# Designing a minibinder against the NatR LytTR domain

The target was the HTH LytTR-type domain of NatR, a transcriptional regulatory protein from *Bacillus subtilis*. The site considered here comprised helical segments of the domain together with neighboring strands and loops.

Target sequence: ILIKQKSEMHVLQKKDIIFAERTGRSTTIVTTAEEVQTYQTLNDIKGDLPEKDFLRSHRSFIINIHYIKHFSAYTKHSFTVSFEGTSKKAMITKQQLDYFQNYYF

Starting minibinder, 66 residues: MKTLKERLEELAKKPKNDPALLIAVLRVFLSLVEFQGGGYSEEELSEAKSYYRKVVAAVAAASSND

This is the structural model for those sequences.
């Protein structure tokens, strides 16, 4: 997958991507080796990723199901997601967690 | 009521073309059961995890032939 940055382009291996987070006008892609920032939206990035492997877990997050370690309660309607390969966490809404369970289980 | 291992075995039989995806789905399923508390004993959880590890090992062995 090709990640566009202001002055350059960065090539990332899809298998190495753990999750992506949107903060303001910037998207951070967390991989096993590095973090890459881009102005691309989560919709742009999701369109370049295999649908079977990545879930839009939250309006601000895309997660790679292969790296999910466990879930923890956060609010009534959301959960934190922990990963193998990073100490950073993402989020999944209750709605998206229910969707994932119904679709794959 | 089916055991947790039996539920994992049923998931493993579903038509999937990607062994890595199968492993990921099984792992997430186990994580959700532990998180949500599905009424399974510690023995049932241990047995299911053992089955999961056997599936992982089998996939790894198959991959090394290629």
């Amino acid at each position: 997958i090709l990640i566009k940055q202001k002055s350059e382009m960065h090539v990332l291996q899809k298998k190495d991507i753990i999750f992506a987070e949107r903060t303001g006008r910037s998207t951070t892609i967390v991989t096993t080796a590095e973090e890459v920032q881009t102005y691309q939206t989560l919709n742009d990035i999701k369109g370049d990723l295999p649908e079977k492997d990545f879930l839009r877990s939250h309006r601000s997050f895309i997660i790679n199901i292969h790296y999910i370690k466990h879930f923890s309660a956060y609010t009534k309607h959301s959960f934190t997601v922990s990963f193998e390969g990073t100490s950073k966490k993402a989020m999944i809404t209750k709605q998206q967690l229910d969707y994932f369970q119904n679709y794959y289980f | 009521m089916k055991t947790l291992k039996e539920r994992l075995e049923e998931l493993a039989k579903k038509p999937k073309n990607d062994p890595a995806l199968l492993i990921a789905v099984l792992r997430v399923f186990l994580s959700l059961v532990e998180f949500q508390g599905g009424g399974y004993s510690e023995e049932e959880l241990s047995e299911a995890k053992s089955y999961y590890r056997k599936v992982v090992a089998a996939v790894a062995a198959a991959s090394s032939n290629d």

All structures and binding outcomes below were computed, and none was tested by experiment. Each mutant was made from the incumbent, meaning the best design up to that point, and every mutation was in the binder.

## The binder's second helix

S31E/L32E placed two acidic side chains in helix 2. The starting design had no reliable placement on the target, so Ser31 and Leu32 had no assignable partners. The mutant ranked worse and was dropped. It could not be placed reliably either, leaving no contacts to explain the decline.

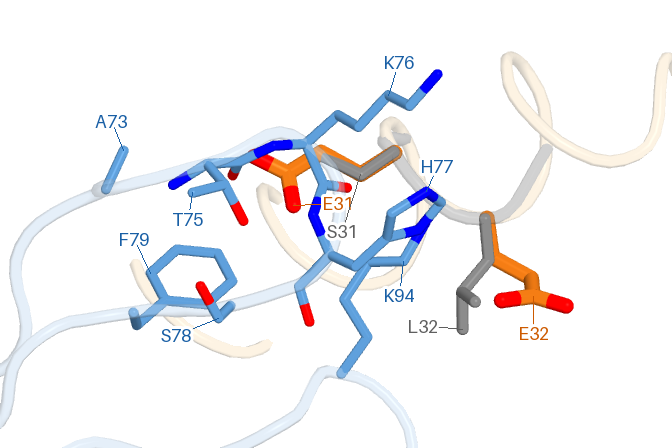
S31E/L32E near target Phe79 and Lys94, with the old binder laid onto the new pose, old side chains in gray, new ones in orange and target residues in blue. Here and below, any dashes link polar atoms that lie close in one sampled model; some don't hold up in repeat predictions, and the text doesn't count them.

V28N exchanged a small hydrophobic residue in helix 2, also without known partners, for a polar amide. Predicted affinity fell, and the starting design stayed. The binding mode remained uncertain, although the result suggested that position 28 preferred a nonpolar side chain.

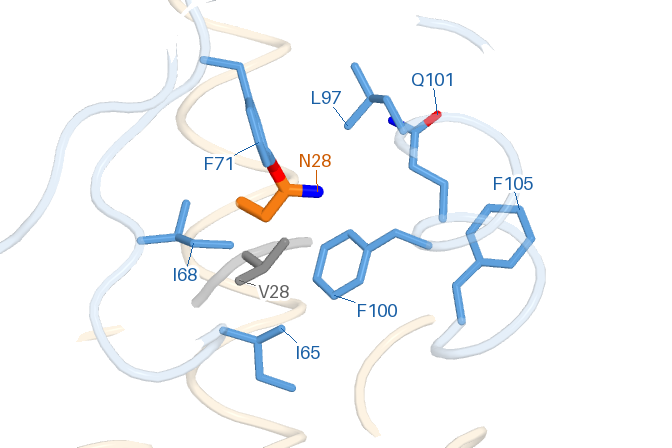
V28N with target Ile65, Ile68, Phe71 and Phe100 among the surrounding residues.

F35E replaced an aromatic ring farther along the helix, its contacts likewise undefined, with a carboxylate. The ranking hardly moved, and the mutation was not kept. With neither design settled on the target, this said little about what position 35 needed in a formed interface.

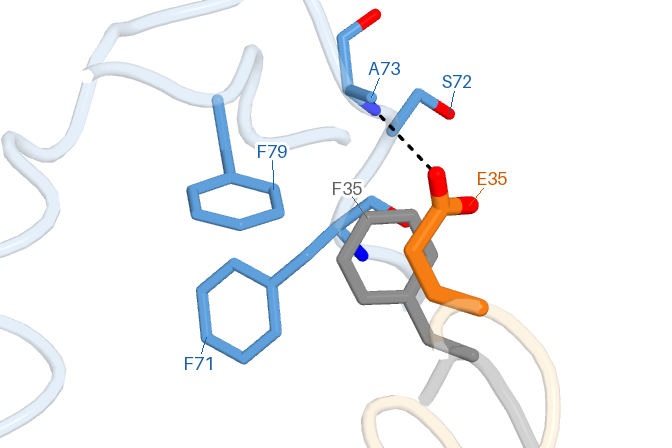
F35E beside target Phe71, Ser72, Ala73 and Phe79.

V28I lengthened Val28, which still had no defined partner, by one carbon while preserving its branching. The mutant came out slightly ahead in the prediction and became the incumbent. A credible pose now emerged, with binder Ile28 against target Ile65, Ile68, Phe71 and Phe100. The extra carbon probably filled this hydrophobic patch better than valine, and such a patch would also be a poor environment for asparagine.

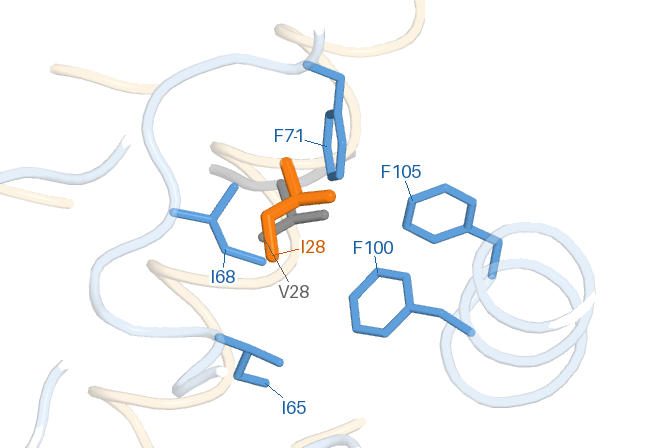
V28I among target Ile65, Ile68, Phe71, Phe100 and Phe105.

S31L/F35L introduced two leucines a helical turn apart. Binder Ser31 had hydrogen-bonded to the backbone of target Lys69, while Phe35 had rested on target Phe71, Ser72, Ala73 and Phe79. Predicted affinity rose, and both mutations were carried forward. Leu31 lay against target His70 and Phe71, and Leu35 retained target Phe71 and Phe79. Elsewhere, binder Leu21 lost contact with target Tyr104, and Ile28 with target Ile68. A more continuous nonpolar surface around Phe71 may have outweighed these losses and the missing hydrogen bond, but neither leucine was tested alone.

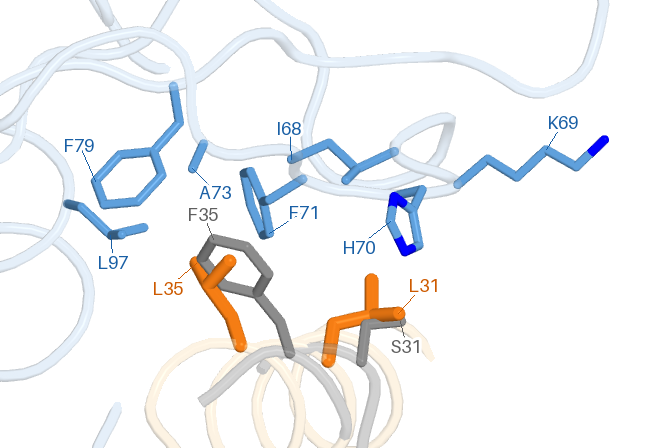
S31L/F35L with target residues including Lys69, His70, Phe71 and Phe79.

L32T shortened a helix 2 side chain that had reached target Phe71, Leu97, Gln101 and Phe105. The mutant came out behind in the prediction, so Leu32 stayed. Thr32 kept target Leu97 and Gln101 but lost both aromatic rings. Binder Val25 also parted from target Phe105, while binder Leu11 and Lys14 gained contacts with target Tyr104. Threonine was probably too short and polar to span the rings, and it generally favors a helix less than leucine does.

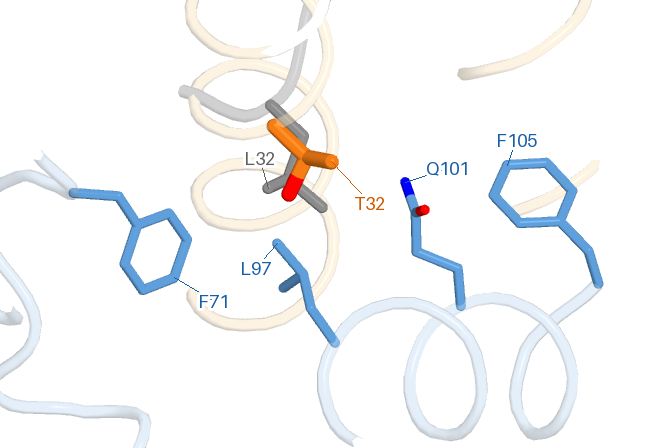
L32T facing target Phe71, Leu97, Gln101 and Phe105.

## Around the target's C-terminal end

F29K put a charge in helix 2 where Phe29 had leaned on target Phe105. Predicted affinity fell sharply, and the mutant was discarded. The binder no longer had a dependable pose. A flexible, charged lysine was presumably a poor substitute for contact between aromatic rings, although an effect on the binder's own fold was also possible.

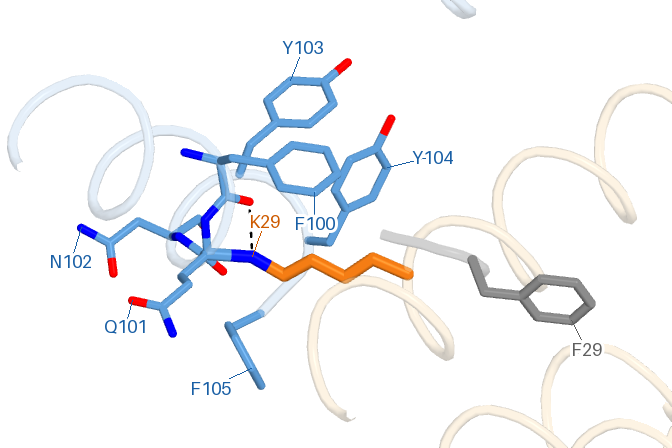
F29K near target Phe100 through Phe105, with the old binder laid onto the new pose.

K16E/Q36E made two peripheral positions acidic. Lys16, in a binder loop, had only grazed target Tyr104, and Gln36, in helix 2, had brushed target Gln101. The mutant ranked about level with the incumbent and was not adopted. Glu16 had no lasting contact, and Glu36 still just reached Gln101. Nearby contacts shifted: binder Lys14 traded a backbone hydrogen bond with target Phe105 for one with Tyr104, and binder Leu31 moved from target Phe71 to Lys69. Both mutated positions were probably too marginal for their charge to matter much.

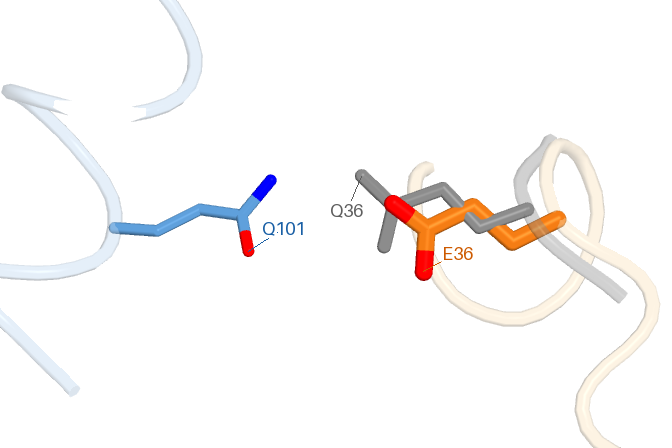
Q36E beside target Gln101.

P15Y/V25I/S63E altered all three binder helices. Val25 in helix 2 had touched target Tyr104 and Phe105, whereas Pro15 in helix 1 and Ser63 in helix 3 had no consistent target partners. This mutant ranked better, and all three mutations entered the incumbent. Tyr15 lay against target Tyr104 and hydrogen-bonded to its backbone, Ile25 kept valine's partners, and Glu63 stayed out of the interface. A close approach of like charges, binder Asp18 and target Asp53, also disappeared. The tyrosine's contacts, fuller packing at position 25 and reduced repulsion were all plausible contributors that this mutant could not separate.

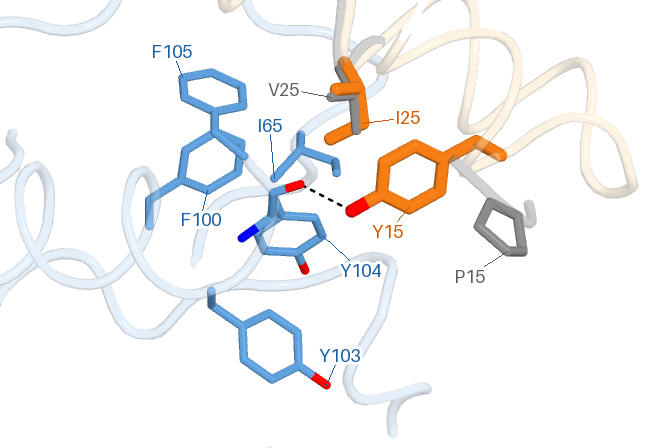
P15Y/V25I with target Ile65, Phe100, Tyr103, Tyr104 and Phe105.

K14V/Y15V put two valines in helix 1. Lys14 had hydrogen-bonded to the backbone of target Tyr104 and Phe105, alongside the contacts of binder Tyr15 with Tyr104. The mutant came out far behind in the prediction and was rejected. Neither valine held a steady contact, and binder Leu32 lost target Phe105. Gains elsewhere, including a hydrogen bond from binder Gln36 to target Gln101, did not compensate. Valine's short side chain cannot form hydrogen bonds, so the pair probably loosened helix 1 from the end of the target.

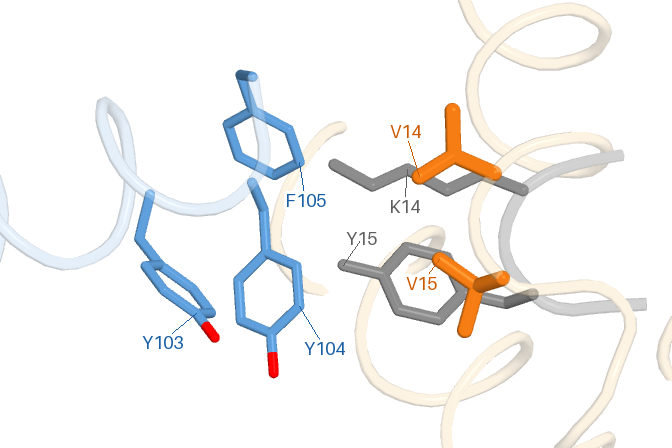
K14V/Y15V next to target Tyr103, Tyr104 and Phe105.

## The central patch and the positions surrounding it

L4V/L26M/Y40V changed residues in helix 1, helix 2 and a loop, none of which had regularly touched the target. Predicted affinity was essentially unchanged, and the incumbent stood. The replacements made no steady contacts either. Binder Lys14 lost its bond to target Phe105 and binder Tyr15 its packing against target Tyr104, suggesting that those particular interactions were dispensable while the bonds to the Tyr104 backbone remained.

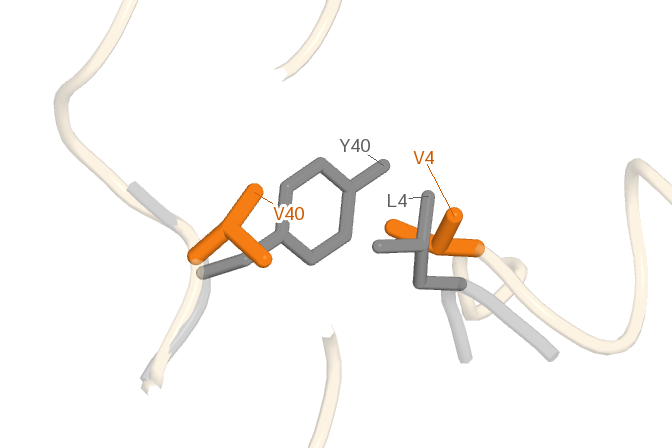
L4V/Y40V, with no target residue close enough to be drawn.

K14Q/I28L removed the charge from the lysine that bonded to the backbone of target Tyr104 and Phe105, and moved the branch point of the residue contacting target Ile65, Phe71 and Phe100. The mutant ranked worse and was set aside. Gln14 only skimmed target Tyr104, Leu28 exchanged target Ile65 for Ile68, and binder Leu31 lost target Phe71. Either the missing backbone bonds or the altered fit in the hydrophobic patch could have been responsible.

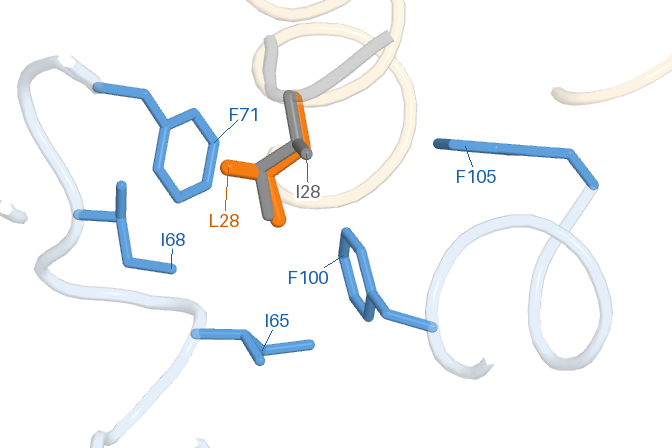
I28L among target Ile65, Ile68, Phe71, Phe100 and Phe105.

I25W/I28W installed two tryptophans in helix 2, where Ile25 had met target Tyr104 and Phe105, and Ile28 had met target Ile65, Phe71 and Phe100. Predicted affinity fell steeply, so both isoleucines were retained. Trp25 hydrogen-bonded to the backbone of target Lys52 and touched Leu55, Ile65 and Tyr104, while Trp28 reached target Leu55, Ile68, Phe71, Ile92 and Phe100. However, binder positions 11, 14 and 25 all lost their interactions with target Phe105, and Tyr15 lost its bond to target Tyr104. The bulky rings probably pushed the binder into a different seating, gaining neighbors at the expense of overall fit.

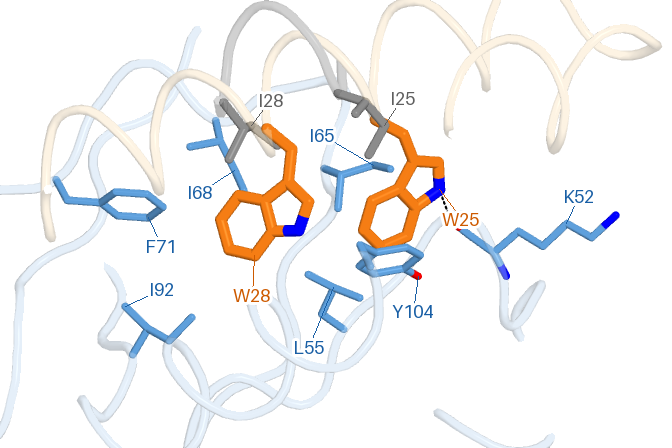
I25W/I28W with target Lys52, Leu55, Ile65, Ile68, Phe71, Ile92 and Tyr104.

Y15N/I25V/Q36E changed the tyrosine bonded to target Tyr104, the isoleucine against target Tyr104 and Phe105, and the glutamine lightly touching target Leu97 and Gln101. The prediction put this mutant behind the incumbent, which was kept. Asn15 made no lasting contact, Val25 kept both partners, and Glu36 still brushed target Gln101. Among other shifts, binder Ile28 lost target Ile65. Since Q36E had appeared in a neutral mutant, losing the tyrosine seemed the likeliest cause, although the smaller residue at position 25 may have contributed.

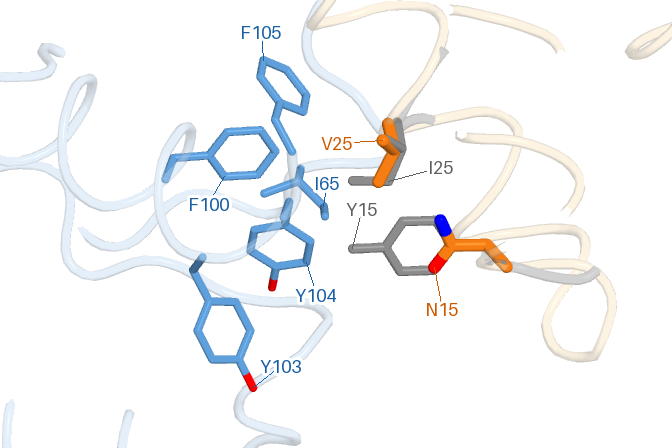
Y15N/I25V near target Ile65, Phe100, Tyr103, Tyr104 and Phe105.

L4V alone trimmed a helix 1 residue that lay outside the interface. The ranking stayed about the same, and Leu4 was retained. Val4 found no target partner. As in L4V/L26M/Y40V, binder Lys14 lost its bond to target Phe105 and binder Tyr15 its packing against target Tyr104, again at no evident cost.

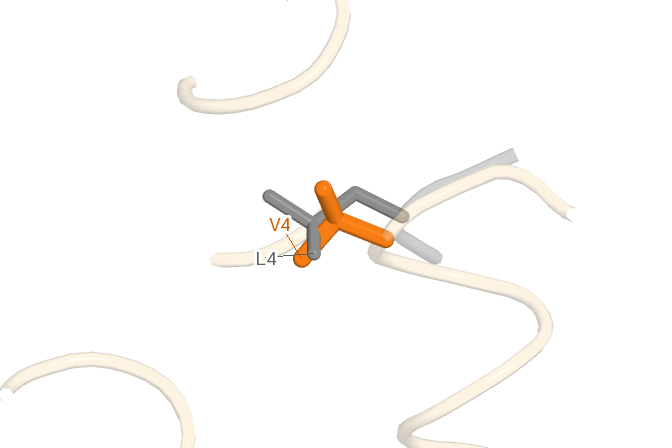
L4V, with no target residue near enough to appear.

K14I/I28Y/L35Y replaced the lysine bonded to the target's terminal backbone, the isoleucine on target Ile65, Phe71 and Phe100, and the leucine on target Phe71 and Phe79. The mutant ranked far worse and was not kept. Its placement was too uncertain for contacts to explain the result. Lost hydrogen bonding at position 14 and crowding by two tyrosines around target Phe71 were both possible causes.

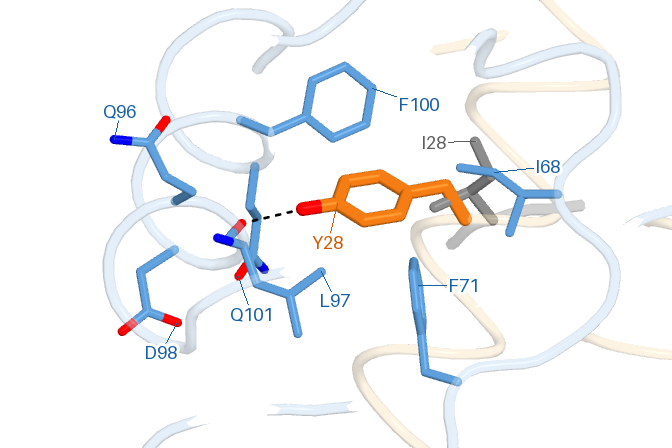
I28Y with target residues including Ile68, Phe71, Leu97 and Phe100.

## The interface as a whole

The best design was the incumbent established by P15Y/V25I/S63E, carrying P15Y/V25I/I28's parent change V28I and S31L/F35L along with S63E. It ranked far better than the start, and its interface was predicted with moderate confidence.

Final sequence: MKTLKERLEELAKKYKNDPALLIAILRIFLLLVELQGGGYSEEELSEAKSYYRKVVAAVAAAESND

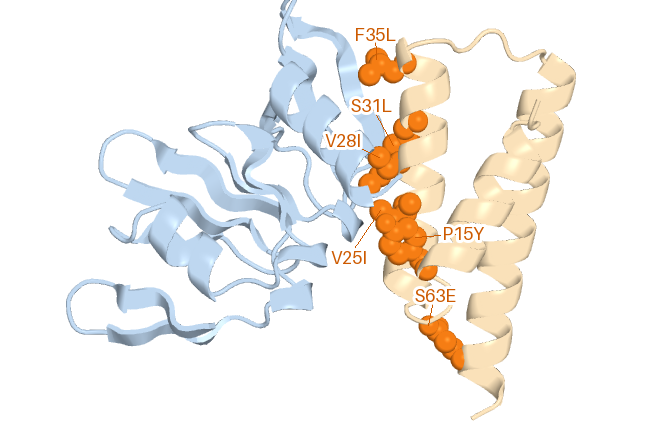
The whole final complex, with the target in pale blue, the binder in pale orange and side chains that differ from the start as orange spheres.

The predictions favored a hydrophobic face on binder helix 2, built mostly from medium-sized aliphatic residues. Ile28 fitted among target Ile65, Phe71 and Phe100, binder leucines 31, 32 and 35 surrounded target Phe71, and binder Ile25 and Phe29 covered target Phe105. Single mutations supported Ile28, Phe29 and Leu32 most directly.

At the rim, the favored design used long hydrogen-bonding side chains, Lys14 and Tyr15, to reach the backbone of target Tyr104. Binder Arg27 also bonded to the backbone of target Ile65, His66 and Ile68, and binder Asp18 formed a salt bridge with target Lys52, although neither was varied.

Binder positions 4, 16, 26, 36 and 40 appeared tolerant of the substitutions tried. The predictions disfavored polar or charged replacements at 28, 29 and 32 and, on the evidence of combined mutations, shorter side chains at 14 and 15 and bulky aromatic rings at 25 and 28.